The target is a HigA family addiction module antidote protein from Acidobacteriota, possibly a single domain of it.

Target sequence: MVMQEGNIQRRVRPTHPGAVLRHMLEELTTDERDQFATLTPKELAKRLGVPARAINELIHERRAMTADMAIRLSRVFKTTPDIWMNLQKAVDLWDAAQANKNQYAKLRPIAA

Starting nanobody, numbered sequentially along the chain: DVQLVESGGGLVQPGGSLRLSCAYSGSGSTVLLTDWYRQAPGKERELVAGISGISKDGADSTNYADSVKGRFTISRDSAKNTVYLQMNSLKPEDTAVYYCNAFFISDVGVGSYWGQGTQVTVSS

Predicted starting complex, target first:
């Protein structure tokens, strides 16, 4: 019985929520969409009420998405917090599966 | 995921009006920007108008190509998940296939979807 969701069996690492945020900011600040031309990581941090370092570390994938950050982002971008947390969940499951593949393969289901 | 349904195209005389609609749906996704593009035969696709609800004041932000300013109006009805392009004072040069593009975020990432396009023909 396969107990893992499809993300654990993926051939490619799921996109980190920080990379998603980075791509979002890049798209929002293009010249063709210049209504957001000033939404830099620094300006976003100011709107979120967090240090600029927190955003910079997140978009460079050096920091995990937390529930606190997910809630803050959801207010600014009018998303749900679940979008951000689900992105982090997928990465965490994939990373653990890759790092501990042999250890997990030894685990057996509890007999019915 | 986001699904888009475009409507409102047709044949109209110069000086006439049309209203295009882009309706979207999809649980677990948030549409951040909606743009209208157009493509005339033999030409590259070009941005016509864009709208977002993300702004400093919470009001919708809009932008327009110079060629349509004062004639076209983009608007959003959040209750109906629909973006409209009101096209007034239409000219033969406005003849094109008009495409809706939605930029969204979901729990698999960011991306955009294109509608299949709706034909607008301005001819006497």
């Amino acid at each position: 019985m396969v107990m893992q969701e499809g993300n654990i069996q993926r051939r490619v690492r799921p996109t980190h929520p920080g990379a998603v945020l980075r791509h979002m900011l890049e798209e929002l600040t293009t010249d063709e969409r210049d209504q957001f031309a000033t939404l830099t990581p620094k300006e976003l941090a100011k709107r979120l009420g967090v240090p600029a370092r927190a955003i910079n570390e997140l978009i460079h994938e050096r920091r995990a998405m937390t529930a606190d950050m997910a809630i803050r982002l959801s207010r600014v971008f009018k998303t749900t917090p679940d979008i951000w947390m689900n992105l982090q969940k997928a990465v965490d499951l994939w990373d653990a599966a890759q790092a501990n593949k042999n250890q997990y393969a030894k685990l057996r289901p509890i007999a019915a | 995921d986001v699904q888009l349904v475009e409507s409102g195209g047709g044949l109209v005389q110069p000086g006439g009006s049309l209203r295009l609609s882009c309706a979207y749906s999809g649980s677990g996704s948030t549409v951040l920007l909606t743009d209208w593009y157009r493509q005339a035969p033999g030409k590259e696709r070009e941005l016509v108008a864009g709208i977002s609800g993300i702004s400093k004041d919470g009001a919708d932000s809009t932008n327009y190509a110079d060629s349509v300013k004062g004639r076209f109006t983009i608007s959003r009805d959040s209750a109906k998940n629909t973006v409209y392009l009101q096209m007034n004072s239409l000219k033969p040069e406005d003849t094109a296939v008009y495409y809706c593009n939605a930029f969204f975020i979901s729990d698999v990432g960011v991306g955009s979807y294109w509608g299949q396009g709706t034909q607008v023909t301005v001819s006497s």

All structures and changes in binding described here come from computation, not measurement.

The p.Asp35Glu/p.Ile54Ser variant is predicted to bind worse, so it is dropped. In the starting binder, Asp35 in CDR1 forms a salt bridge with target Arg33, and Ile54 in CDR2 rests against target Phe36 and Phe77. Glutamate lengthens the acid and serine gives up hydrophobic surface, but the variant cannot be placed reliably, and either swap could be responsible.

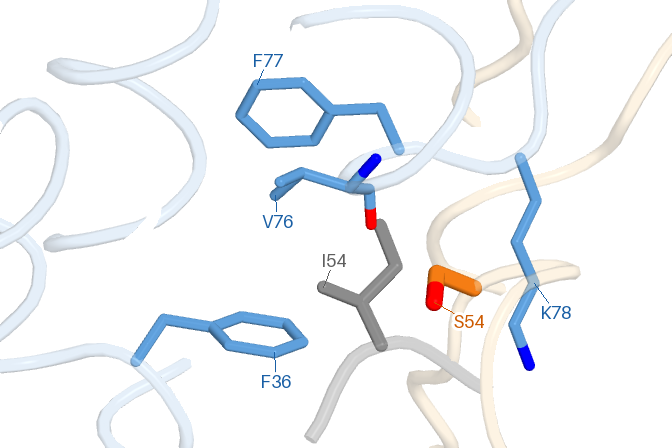
The p.Ile54Ser swap is laid onto the earlier pose near target Phe36 and Phe77, with the old side chain gray, the new one orange and target residues blue. The close-ups each come from a single predicted structure, whose polar contacts are dashed; the description keeps to bonds found in a majority of the models.

The computed effect of p.Gly109Tyr is unfavorable for binding. This CDR3 glycine only grazes target Val20 and Leu87, and with tyrosine no dependable pose emerges. The ring may lack room, or the loop may need glycine's flexibility.

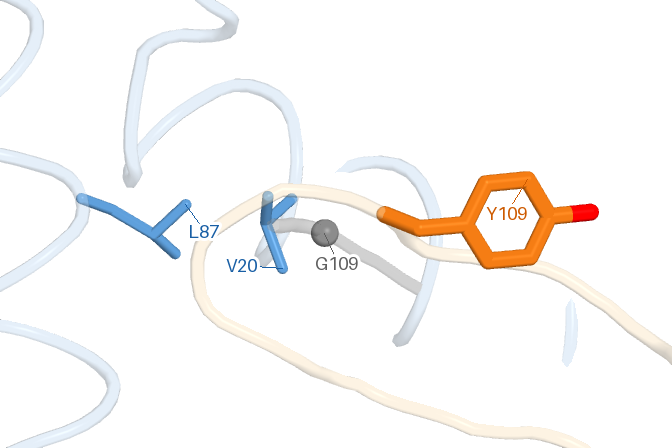
The p.Gly109Tyr swap is shown beside target Val20 and Leu87.

Compared with the best design so far, still the starting one, p.Gly28Arg/p.Ile54Pro is predicted to reduce affinity. Gly28 in CDR1 lightly brushes target Ile83, and arginine adds bulk and charge there, while proline constrains the backbone where Ile54 meets the two target phenylalanines. The pose becomes uncertain, and the two effects cannot be separated.

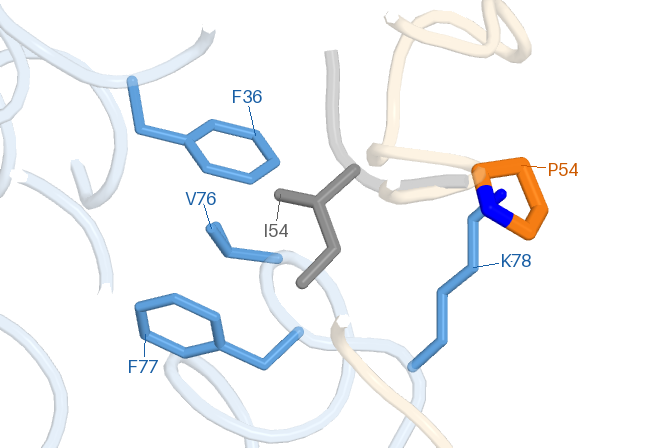
The p.Ile54Pro swap is laid onto the earlier pose near target Phe36 and Phe77.

Modelled with the target, p.Asp35Gln/p.Ser106Trp appears to be a weaker binder. Glutamine removes the charge that pairs with target Arg33, and tryptophan puts a large ring where CDR3's Ser106 skims target Ile83 and Leu87. Either could explain why no convincing complex is found.

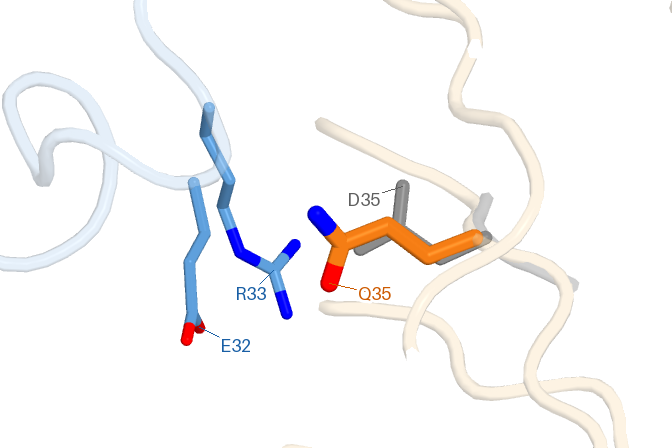
The p.Asp35Gln swap is laid onto the earlier pose beside target Glu32 and Arg33.

Introducing p.Gly28Trp lowers the binder's predicted affinity. Glycine's faint contact with target Ile83 gives way to an unresolved pose. Since this swap comes alone, it suggests that CDR1 accommodates bulk poorly here.

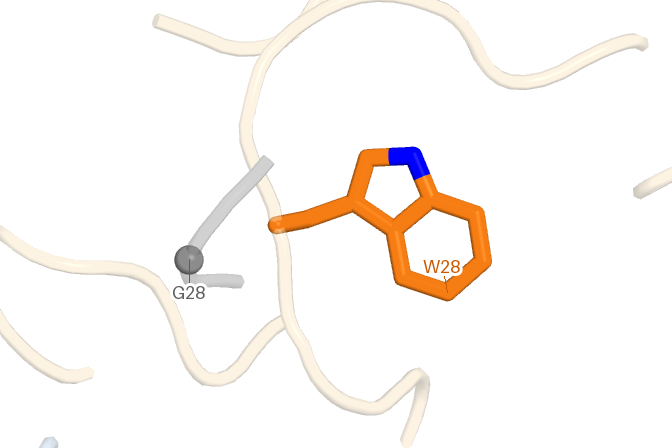
The p.Gly28Trp swap is laid onto the earlier pose, with no target residue near enough to draw.

The p.Lys56Arg/p.Asp107Asn variant is expected to bind worse and is set aside. Lys56 in CDR2 lies at the edge of target Arg47, and arginine keeps a positive charge near that positive residue. Asparagine neutralizes Asp107, which sits against target Asn86 from CDR3. Without a trustworthy pose, the cause stays open.

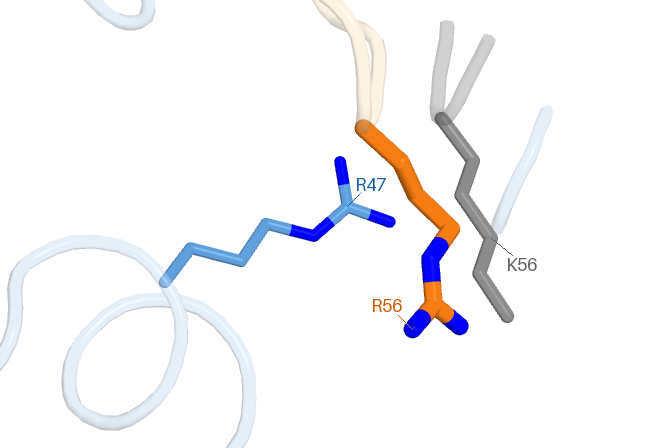
The p.Lys56Arg swap is shown beside target Arg47.

For p.Thr30Asp/p.Ser52Glu, the predicted effect on binding is unfavorable. Thr30 in CDR1 contacts target Thr79, and Ser52 in CDR2 contacts target Phe36. Both become acids, which are costly to shield from water. That may matter here, although the variant's placement is too uncertain to tell.

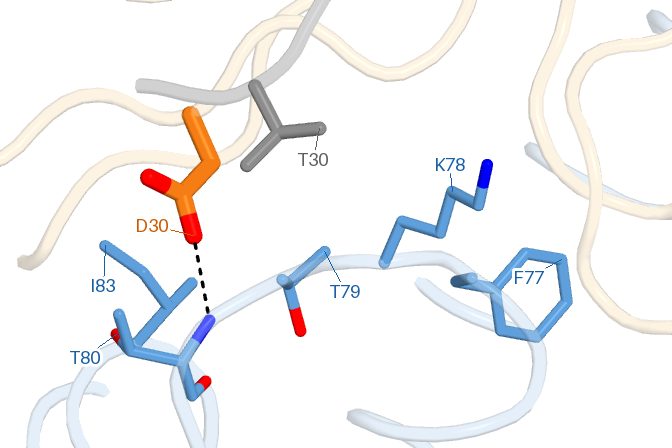
The p.Thr30Asp swap is shown among target Lys78, Thr79, Thr80 and Ile83.

Relative to the starting design, p.Ile105Val is predicted to enhance affinity. In CDR3, Ile105 packs against target Val20, Ile83 and Trp84. Valine, one carbon smaller, keeps Ile83 and meets Met24 in place of the other two. The shorter branched side chain may seat the loop more comfortably on these hydrophobic helix faces. This variant becomes the best design so far.

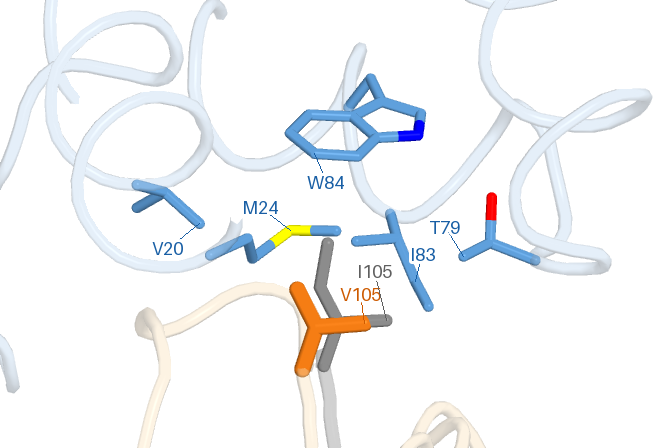
The p.Ile105Val swap is shown among target Val20, Met24, Ile83 and Trp84.

In the model, p.Val105Leu/p.Asp107Phe looks like a much weaker binder. Leucine adds back bulk where Val105 meets target Met24 and Ile83, and phenylalanine's side chain cannot supply the hydrogen bond that Asp107 now makes to target Asn86. No reliable pose remains to distinguish the two costs.

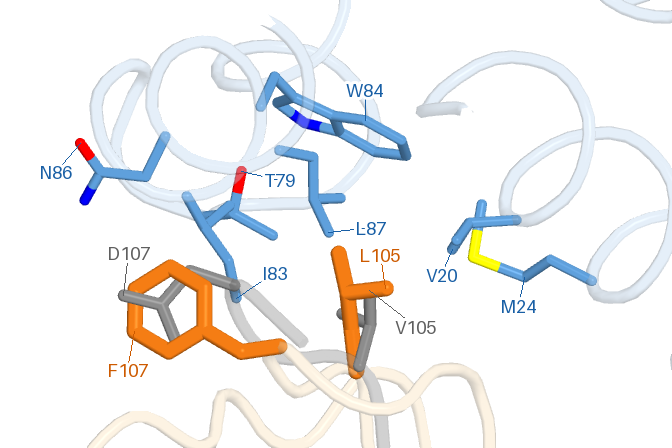
The p.Val105Leu/p.Asp107Phe swaps are shown near target Met24, Ile83 and Asn86.

Introducing p.Lys56Phe/p.Ser112Arg raises predicted affinity. Where lysine hardly reaches target Arg47, Phe56 nestles against target Phe36, Leu39, Arg47 and Val76, a largely hydrophobic patch suited to an uncharged ring. In CDR3, Ser112 has no lasting contact, whereas Arg112 forms a salt bridge with target Glu27.

Elsewhere, binder Asp57 gains a salt bridge with target Arg47, and binder Asp107 picks up target Ile83 as Val105 loses it. A backbone hydrogen bond between binder Gly53 and target Lys78 also disappears. The gain belongs to the pair, and both swaps join Val105 in the best design so far.

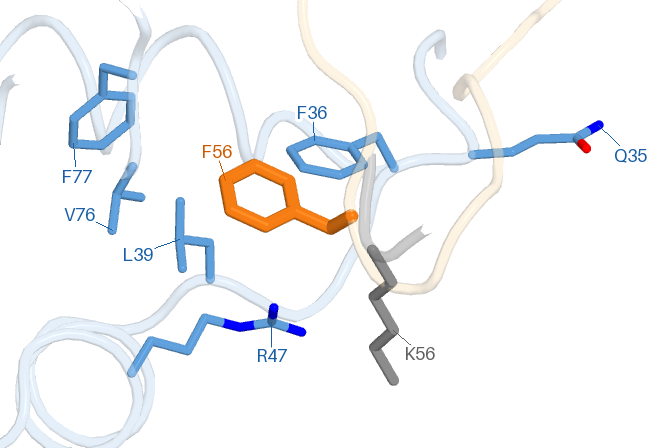
The p.Lys56Phe swap is shown among target Phe36, Leu39, Arg47 and Val76.

The p.Val110Ala variant brings no clear predicted gain or loss. Val110 in CDR3 leans on target Met24, while alanine only brushes target Val20 and His23. Binder Phe103 gains contact with target His23, perhaps compensating. Valine is retained.

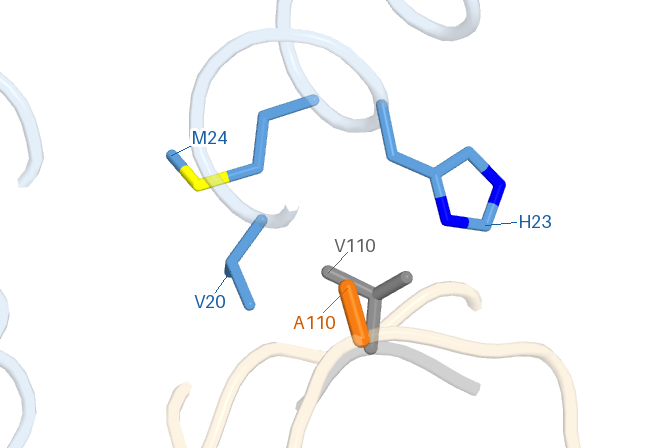
The p.Val110Ala swap is shown near target Val20, His23 and Met24.

The computed effect of p.Arg112Met is strongly unfavorable for binding. Methionine is long but uncharged, and the salt bridge with target Glu27 dwindles to a glancing contact. This single swap suggests that the charge pairing is a major asset, so arginine stays.

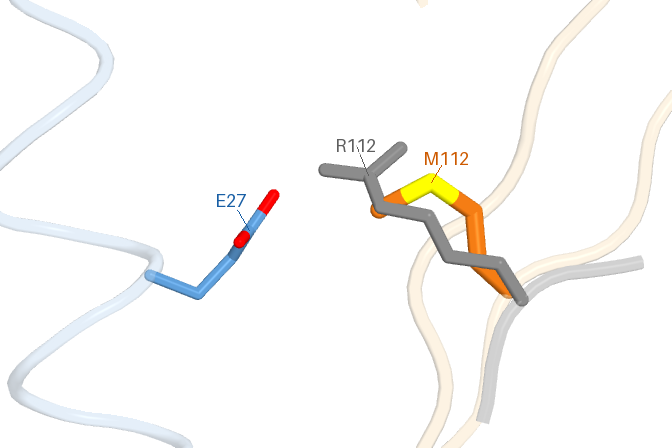
The p.Arg112Met swap is shown beside target Glu27.

Against the best design so far, p.Gly109Glu is predicted to reduce affinity sharply. Glycine's light contacts with target Val20 and Leu87 vanish and glutamate finds no stable partner, although binder Val110 now reaches target Val20. Together with the tyrosine result, this suggests a need for a tiny or flexible residue.

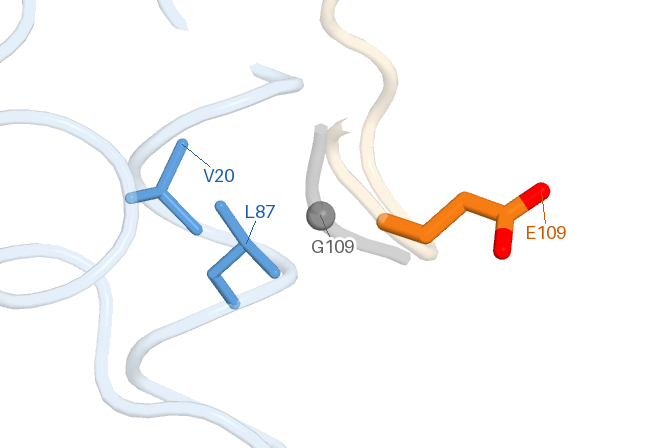
The p.Gly109Glu swap is shown near target Val20 and Leu87.

Modelled in the complex, p.Gly28Tyr/p.Thr34Val seems to bind more weakly. Tyrosine loses glycine's slight touch on target Ile83, and CDR1 position 34 makes no consistent contact as either threonine or valine. Binder Arg112 ends up near the like charge of target Arg33, a possible penalty, but the contacts do not single out either swap.

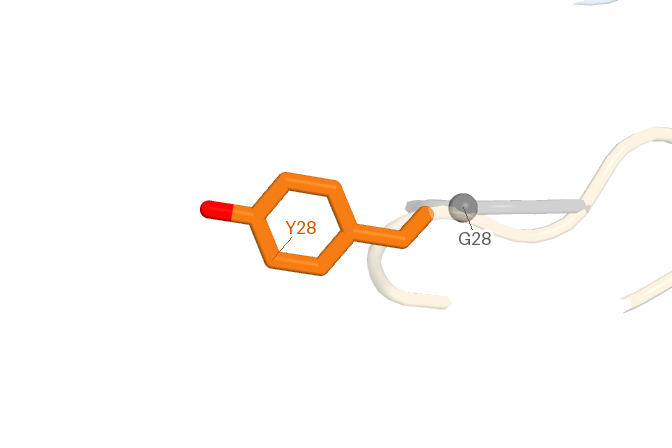
The p.Gly28Tyr swap is shown with no target residue within drawing range.

Introducing p.Leu32Val into CDR1 lowers predicted affinity. Valine keeps leucine's contact with target Met24 and adds Leu28, but the binder shifts. Its Leu33 loses target Leu28, Phe56 loses target Phe36, and Asp57 loses its salt bridge. Binder Ile54 and Asn63 gain packing, while binder Arg76 approaches the like-charged target Lys78. Leucine's shape may help position the whole interface.

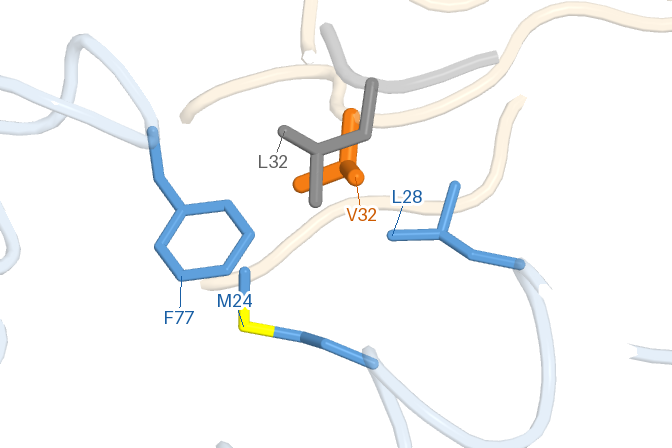
The p.Leu32Val swap is shown among target Met24, Leu28 and Phe77.

The p.Leu32Lys variant is predicted to bind far worse and is discarded. Lysine trades packing against target Met24 for hydrogen bonds to the backbone of target Phe77 and Lys78. Binder Thr30 loses target Thr79, Asp107 loses target Ile83, and the Asp57 salt bridge breaks, while Arg112 nears target Arg33. New packing by binder Ile54 and Val110 apparently cannot offset this, and a charge probably suits these hydrophobic surroundings poorly.

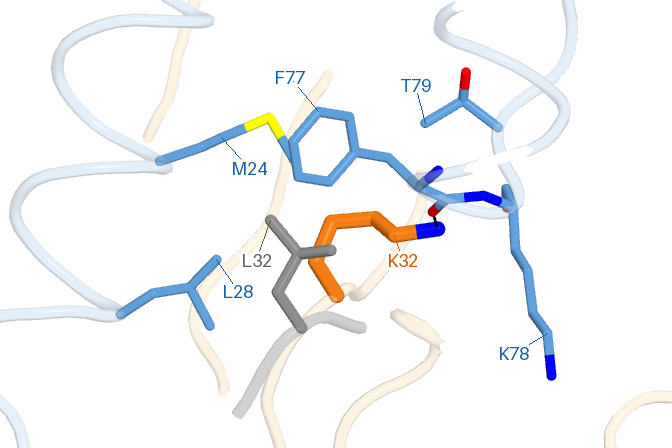
The p.Leu32Lys swap is shown near target Met24, Phe77 and Lys78.

For p.Phe56Leu, the predicted effect on binding is about neutral. Leucine keeps target Phe36 and Arg47, gives up Leu39 and Val76, and gains packing and a backbone hydrogen bond with target Gln35. An aromatic ring therefore seems optional, though phenylalanine stays in the best design so far.

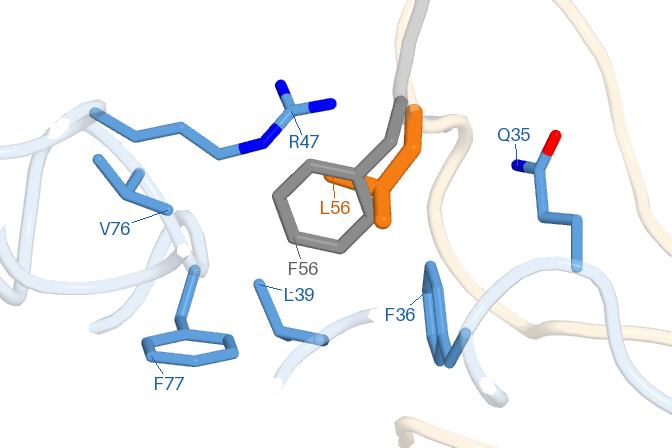
The p.Phe56Leu swap is shown among target Gln35, Phe36, Leu39, Arg47 and Val76.

Compared with that design, p.Leu32Gln/p.Ser106Thr is expected to reduce affinity. Glutamine still touches target Met24 and adds a hydrogen bond to the backbone of target Phe77, while threonine, like serine, only skims target Ile83 and Leu87. Binder Val110 gains target Val20, but Phe56 loses target Phe36 and Arg112 nears target Arg33. The result fits a preference for Leu32, without isolating it.

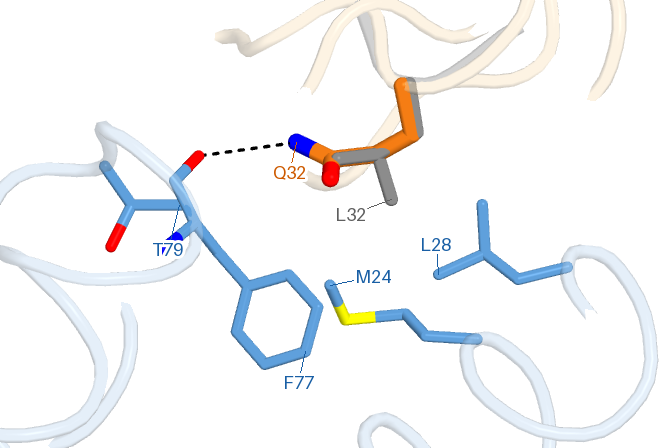
The p.Leu32Gln swap is shown near target Met24, Leu28 and Phe77.

The modelled p.Leu32Met/p.Ser106Val variant appears to be a far weaker binder. Methionine offers a more flexible hydrophobic chain toward target Met24, and valine replaces serine's hydroxyl with branched bulk near target Ile83 and Leu87. No credible pose results, so the size of the loss is unexplained.

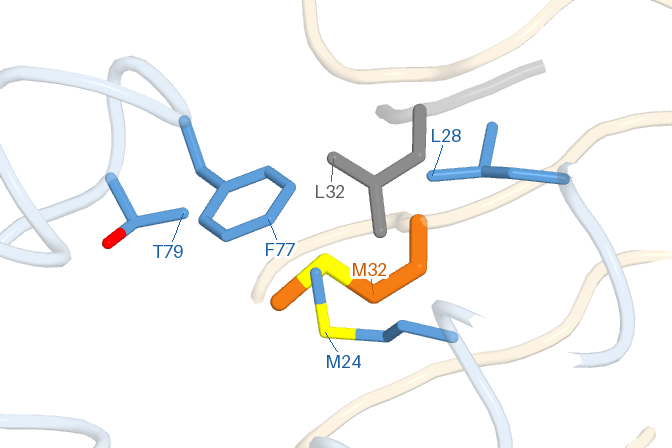
The p.Leu32Met swap is shown near target Met24, Leu28 and Phe77.

The best design overall is p.Lys56Phe/p.Ile105Val/p.Ser112Arg. It is predicted to bind far better than the starting nanobody, with moderate confidence in the modelled interface.

Final sequence: DVQLVESGGGLVQPGGSLRLSCAYSGSGSTVLLTDWYRQAPGKERELVAGISGISFDGADSTNYADSVKGRFTISRDSAKNTVYLQMNSLKPEDTAVYYCNAFFVSDVGVGRYWGQGTQVTVSS

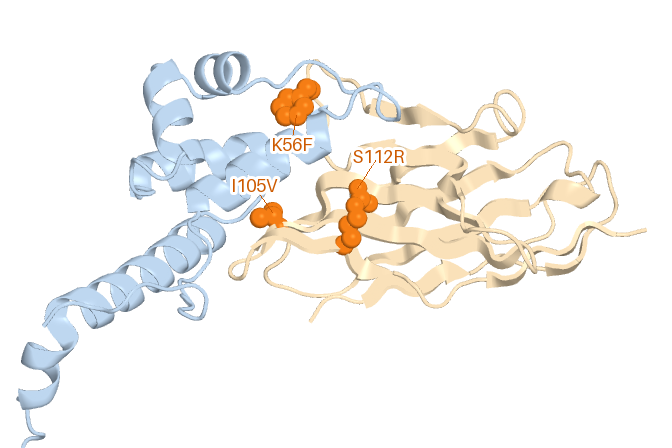
The whole final complex shows the target in pale blue, the binder in pale orange and the changed side chains as orange spheres.

The predictions favor a hydrophobic center with complementary charges around it. Binder Leu32, Phe103, Val105 and Val110 gather on target Met24, while Leu33 covers target Leu28 and Ile54 covers target Phe77. Fit seems to matter more than size: leucine is preferred at binder position 32, valine beats isoleucine at 105, and 110 tolerates alanine. Binder position 56 suits phenylalanine or leucine against target Phe36 and Arg47. On the polar side, the models favor arginine at 112 facing target Glu27, with binder Asp57 paired to target Arg47 and Asp107 hydrogen bonded to target Asn86.

The predictions argue against removing the charge at binder position 112, shortening or charging Leu32, and putting large side chains in place of Gly28 or Gly109. Changes at binder positions 30, 34, 35, 52, 54, 106 and 107 fare poorly only as parts of pairs, so the case for leaving them alone is less certain.